Engineer: The target is a histidine triad (HIT) protein from Sutterellaceae: MSENCPLCALPAGQILWQDELVCVINPGENRIPGFTRVVLKKHIAEMSALSEKERIHVMNAVNAVETLMLRMMRPDKVNLASLGNMVPHLHWHVIPRWKNDPWFPDSVWSAARRSDNAADTKARQLLAEQFFKALPRALNAAFQ

The starting nanobody, numbered sequentially along its chain, is: EVQLVESGGGLVQAGGSLRLSCVASGITIEYGVLAWYRQPPGNERDWVATIYLDRAAYADSVKGRFTVSRDNAKNTLYLQMNSLEPEDTATYYCWDYFRRIWGQGTLVTVSS

A model of the two together, with the target as the first chain:
């Protein structure tokens, strides 16, 4: 465990599901309902430091999250991004995107192009609650 | 054909109550994300309330006074409006989030 790494010691309340290699977490991003992270348990910064089997396992978890997100939340697009400049501990962002979200078509890390649609955000927050509840079963099924 | 049909609007005195209905046909609303909006005269549509399964969310202006509910057997969405104020005067619309379809609206007029 690396000192001061926020991803080495995740709050239990954020963890939606975990296995021997990864944690799937809800980081609490209220402006982007359904925003999910797949976090490697080991403090390793880059995908290329993983074995082939480990890389496949990580991406299978990412794909399971994306598949459920598409079905339950029906975003216009899903963005997958590793990044890690601020926290060099391997994690994948799984981000639901809508054409009317504040940043579309730009990344969620860019300057907003428009205000939140409050009603759509409320609807998406309700959808995200059910999506997070269903994730453990979907992830268990994906690794059967 | 998919339709949402609102009813139950009318004239009511301030402080009164009214229940709006939105009957859906051509779709099942049980797993839908359904909402009520209102359009005051000469203004844009404002969000009022949203329901998904057993969870509901409300605009601040209506919290504690309005309740959204659903009867799955009747395929009907309801809006119970209590403690009505003249500022609640509007045409009320139901809306299906996933299908992006609106009902025709039902007029509520609250007199002082």

Analyst: Every structure here is modelled, and every binding effect is a prediction rather than a measurement.

Engineer: If the binder carries R55→D, does its binding get stronger?

Analyst: Yes, it is predicted to get stronger. In CDR2, R55 forms a salt bridge with target E129. Aspartate gives that up and places a like charge near E129, but hydrogen-bonds to target Q130. The shorter side chain and new bond may outweigh the repulsion. This mutant becomes the incumbent, the design we build on.

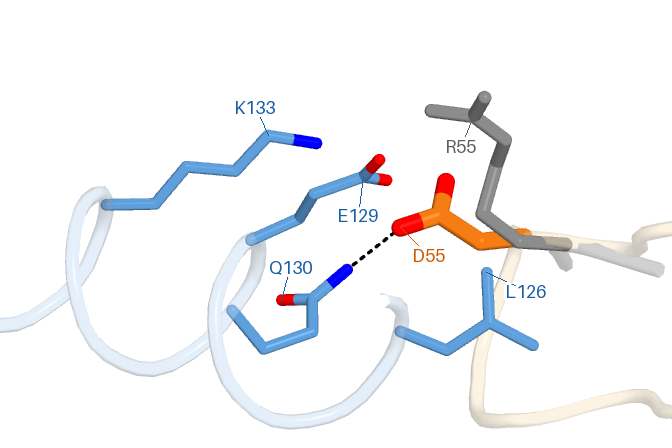
R55→D beside target L126, E129, Q130 and K133, with the old side chain gray, the new one orange and target residues blue. The close-ups each come from a single predicted structure, whose polar contacts are dashed; a bond that most other predictions lack is treated as absent in the text.

Engineer: What does L53→N do to complex formation?

Analyst: Complex formation is predicted to be disfavoured. L53 in CDR2 rests against target Q130, whereas asparagine only grazes it. Losing that packing probably explains the drop, and leucine stays.

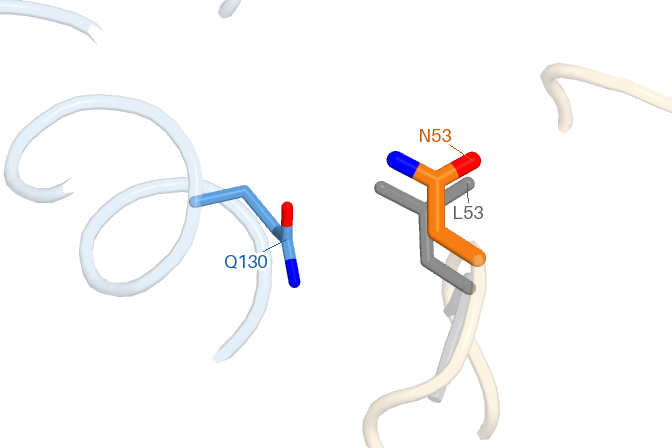
L53→N beside target Q130.

Engineer: I'm considering ordering I51→V. Does it bind better or worse than the incumbent?

Analyst: Neither; predicted binding is about the same. Both side chains at this CDR2 position merely brush target L126, so trimming one carbon seems to cost little. The incumbent stands.

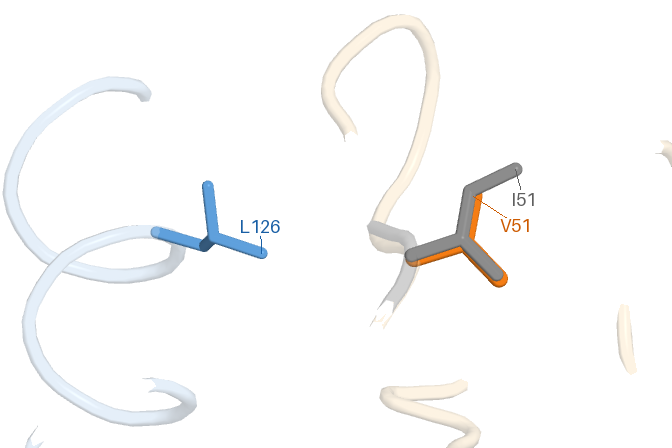
I51→V beside target L126.

Engineer: Tighter or looser binding after R99→Q?

Analyst: Neither, really, in the prediction. This CDR3 position makes no lasting contact with the target as either residue. Binder W95 gains packing against target A119, without evident benefit, and the substitution is set aside.

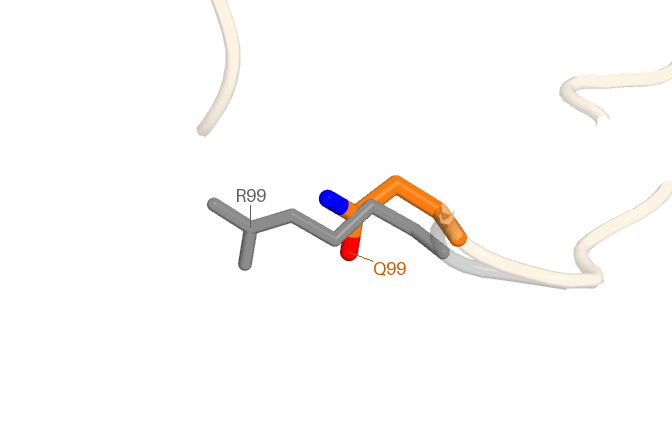
R99→Q, with no target residue near enough to draw.

Engineer: How does A57→K change engagement with the target?

Analyst: It weakens predicted engagement. Alanine here in CDR2 hardly reaches target L126, while lysine lies against it and forms a salt bridge with target E129. Binder W95 also picks up target A119. These added contacts don't explain the loss, and lysine is not kept.

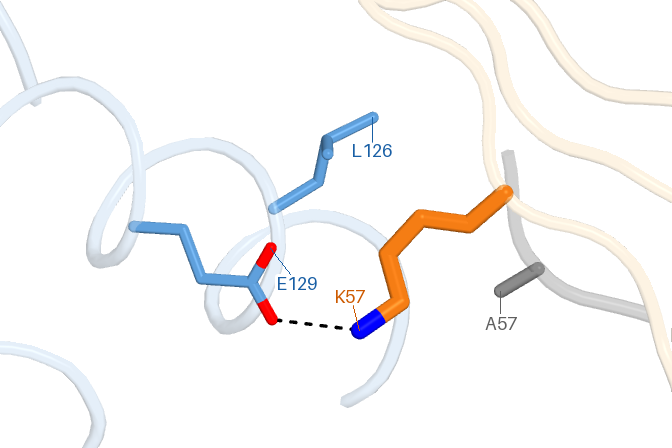
A57→K beside target L126 and E129.

Engineer: Can I order Y52→Q without worrying about losing binding?

Analyst: No, binding is expected to drop sharply. Y52 in CDR2 lies against L126, L127 and Q130 on a target helix. With glutamine, the binder cannot be placed reliably. A flexible polar chain is probably a poor replacement for a flat ring over those leucines, so the incumbent stands.

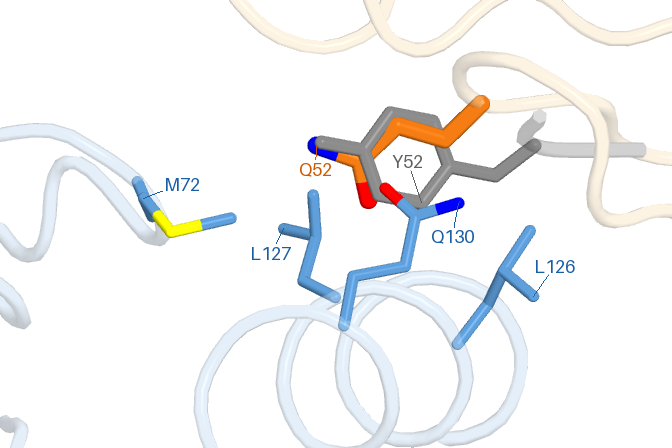
Y52→Q among target M72, L126, L127 and Q130.

Engineer: If the binder carries Y52→W, does binding get stronger?

Analyst: No, it is predicted to weaken greatly. Tryptophan is aromatic too, yet no dependable bound arrangement emerges. Its fused rings may be too large for the place tyrosine occupies against target L126, L127 and Q130. It is not adopted.

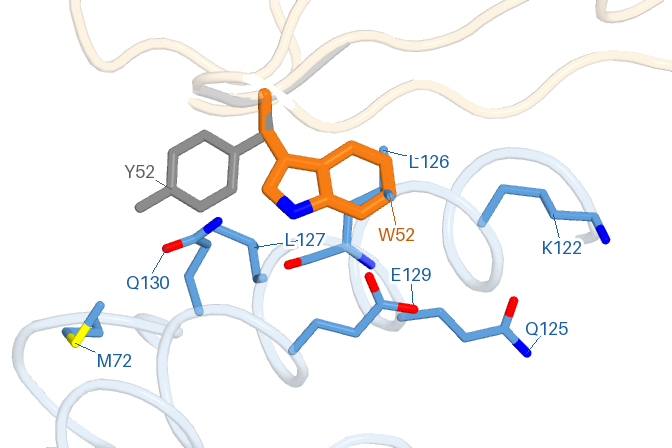
Y52→W laid onto the earlier design's pose, near target residues including L126, L127 and Q130.

Engineer: Predict the effect of V33→Y on complex formation.

Analyst: Complex formation is predicted to be strongly disfavoured. V33 in CDR1 nestles against target A123 and L127, a nonpolar patch suited to a compact side chain. The mutant has no trustworthy pose, so crowding by tyrosine is only an inference. Valine stays.

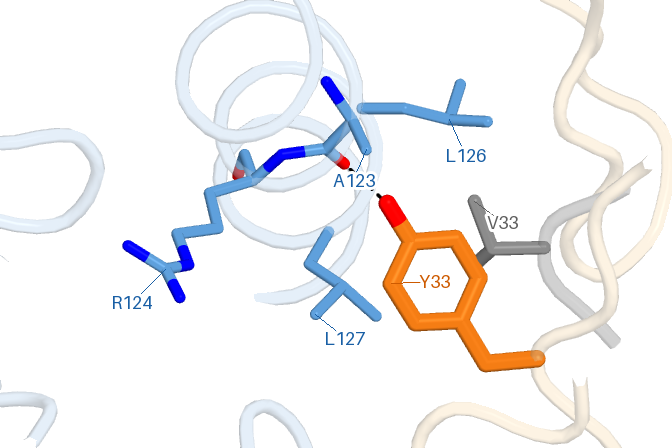
V33→Y beside target A123, R124, L126 and L127.

Engineer: Does F98→Q bind better or worse than the incumbent?

Analyst: Far worse, by prediction. F98 in CDR3 leans on target R74 and L127, and with glutamine the binder's placement becomes uncertain. A phenyl ring offers arginine and leucine a broad, flat surface that glutamine presumably cannot match. Phenylalanine is retained.

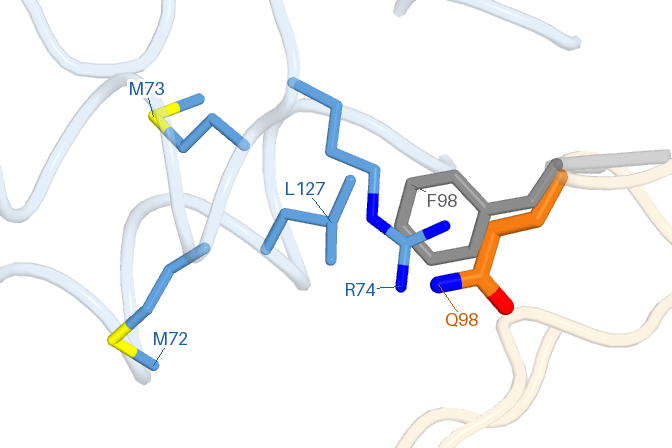
F98→Q laid onto the earlier design's pose, beside target M72, M73, R74 and L127.

Engineer: Tighter or looser after Y31→N + I51→V + Y52→H + R99→Q?

Analyst: Tighter, as modelled. Histidine preserves tyrosine's packing against target L126, L127 and Q130, consistent with a single ring suiting position 52. Binder positions 31, in CDR1, and 99 still lack stable target contacts, and 51 still just skims L126. Elsewhere, binder W95 gains packing on target A119, and binder Y97 on target R124.

I51→V and R99→Q each change little alone, and the other two are not isolated, so no single substitution earns the credit. All four enter the incumbent.

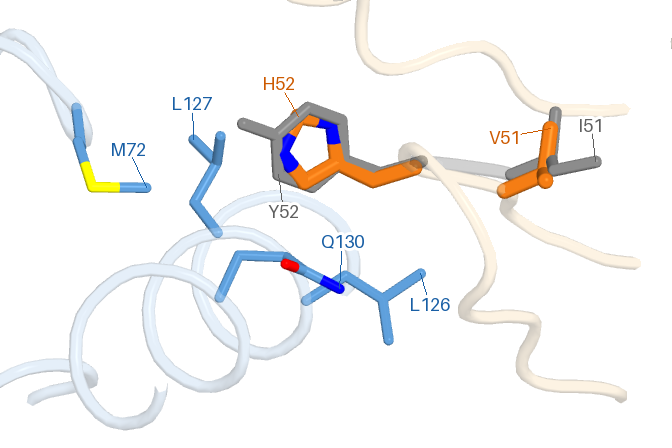
Y52→H and I51→V near target M72, L126, L127 and Q130.

Engineer: How does Y97→R change engagement?

Analyst: It greatly weakens predicted engagement. Y97 in CDR3 hydrogen-bonds to target W98 and R124 while packing against D120, A123, R124 and L127. Arginine yields no reliable complex. It lacks the ring and might also be repelled by R124. Tyrosine stays.

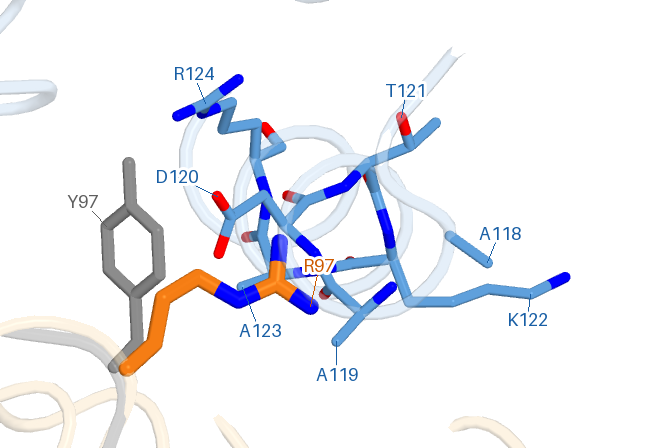
Y97→R laid onto the earlier design's pose, alongside target A118 through R124.

Engineer: Can I order Y97→N without risking binding?

Analyst: No, predicted binding falls steeply, and the mutant has no convincing placement. Asparagine can form hydrogen bonds, but is probably too short to reach target W98 and R124 while covering the helix as tyrosine does. The incumbent is unchanged.

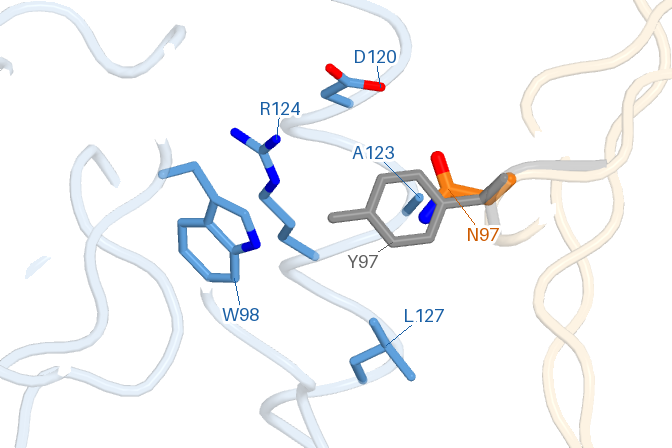
Y97→N laid onto the earlier design's pose, near target W98, D120, A123, R124 and L127.

Engineer: If the binder carries D54→S + D55→N + W95→N + Y97→Q, does binding strengthen?

Analyst: No, it is predicted to weaken severely. In the incumbent's CDR2, D54 and D55 both hydrogen-bond to target Q130, and D55, though close to target E129, forms a salt bridge with K133. In CDR3, W95 rests on target A119, and Y97 links target W98 with the helix. The mutant removes both charges and both aromatic side chains, and cannot be positioned with confidence. Losing Y97 may suffice, given its single substitutions, but the effects are not separable. None carries forward.

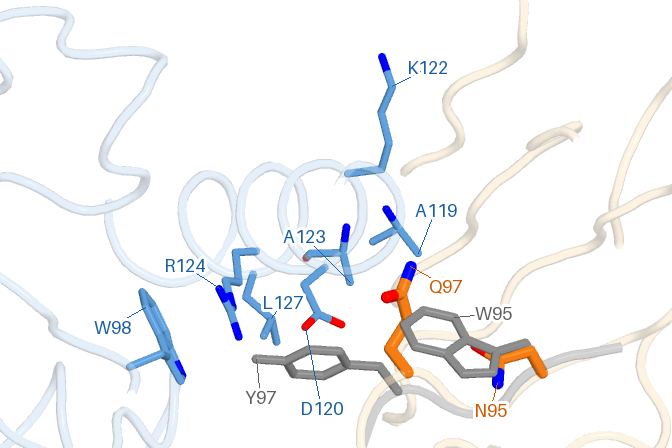
Y97→Q and W95→N laid onto the earlier design's pose, near target residues including W98, A119, D120 and R124.

Engineer: What is the prediction for complex formation with A57→V?

Analyst: It is predicted to be favoured. Like alanine, valine only lightly touches target L126, and it also brushes E129. More changes nearby: binder H52 gains hydrogen bonds to target Q130, including through the backbone, while binder L53 loses its packing there. Binder D55 sheds both its like-charge contact with target E129 and its salt bridge with K133. Valine may therefore help indirectly, by resettling CDR2 in a way the long, charged lysine does not. It joins the incumbent.

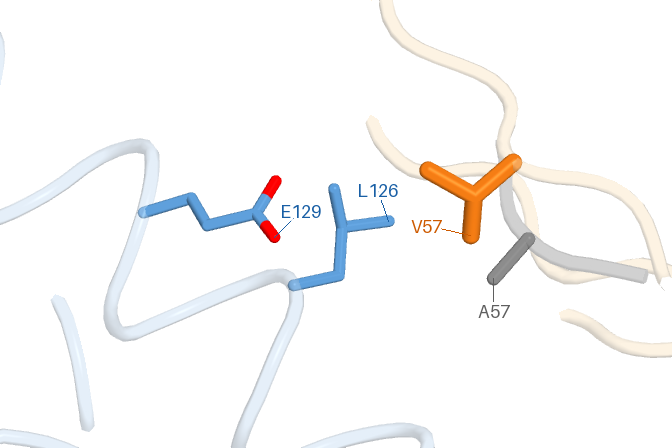
A57→V beside target L126 and E129.

Engineer: I'm considering T50→A + D55→N + Y97→D + F98→W. Better or worse than the incumbent?

Analyst: Much worse; predicted binding drops heavily. In the incumbent, T50 in CDR2 sits against target L126, D55 hydrogen-bonds to target Q130, Y97 holds target W98 and the helix, and F98 meets target R74. The mutant gives no credible pose to compare. Replacing Y97 with a negative charge near target D120 is a plausible cause, though any of the four could contribute. The incumbent stands.

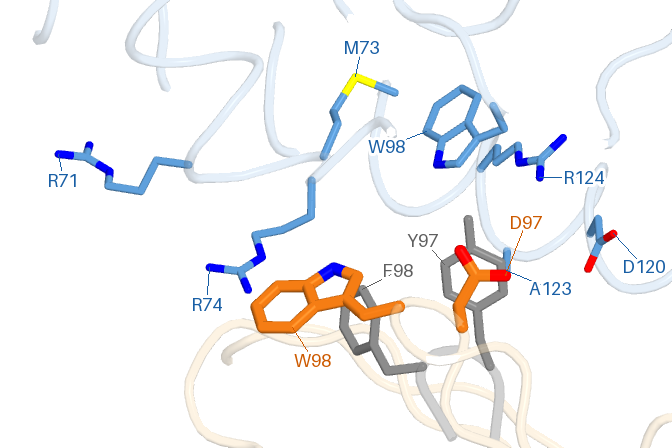
Y97→D and F98→W near target residues including R74, W98, D120 and R124.

Engineer: Which design is best overall?

Analyst: The one carrying Y31→N + I51→V + Y52→H + R55→D + A57→V + R99→Q. It is predicted to bind far better than the start, with a confidently modelled interface.

Its sequence is: EVQLVESGGGLVQAGGSLRLSCVASGITIENGVLAWYRQPPGNERDWVATVHLDDAVYADSVKGRFTVSRDNAKNTLYLQMNSLEPEDTATYYCWDYFQRIWGQGTLVTVSS

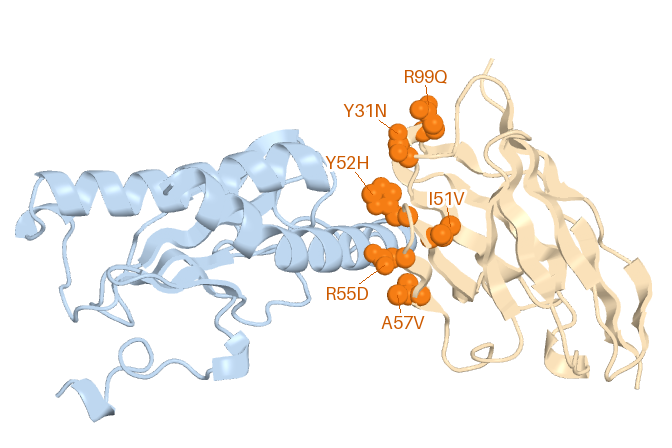
The whole final complex, with the target pale blue, the binder pale orange and side chains that differ from the start as orange spheres.

Engineer: What does this target want from a binder?

Analyst: The predictions favour covering its helical face from A119 to Q130 with closely fitting side chains. On the binder, that means tyrosine at 97 for packing and hydrogen bonds, phenylalanine at 98 against target R74, compact valine at 33, and a single ring, histidine or tyrosine, at 52. Nearby, they favour leucine over asparagine at 53, aspartate at 55 bonding to target Q130, and valine at 57.

Binder Y37, W47, T50 and W95 supply further packing, and R100 pairs with target D120, though no mutant isolates their contributions.

The predictions argue against swapping the rings at 52, 97 or 98 for non-aromatic polar side chains, and against extra bulk at 33 or 52. Nor do they reward a salt bridge to target E129: at both 55 and 57, a shorter residue fares better than the positive one that makes it.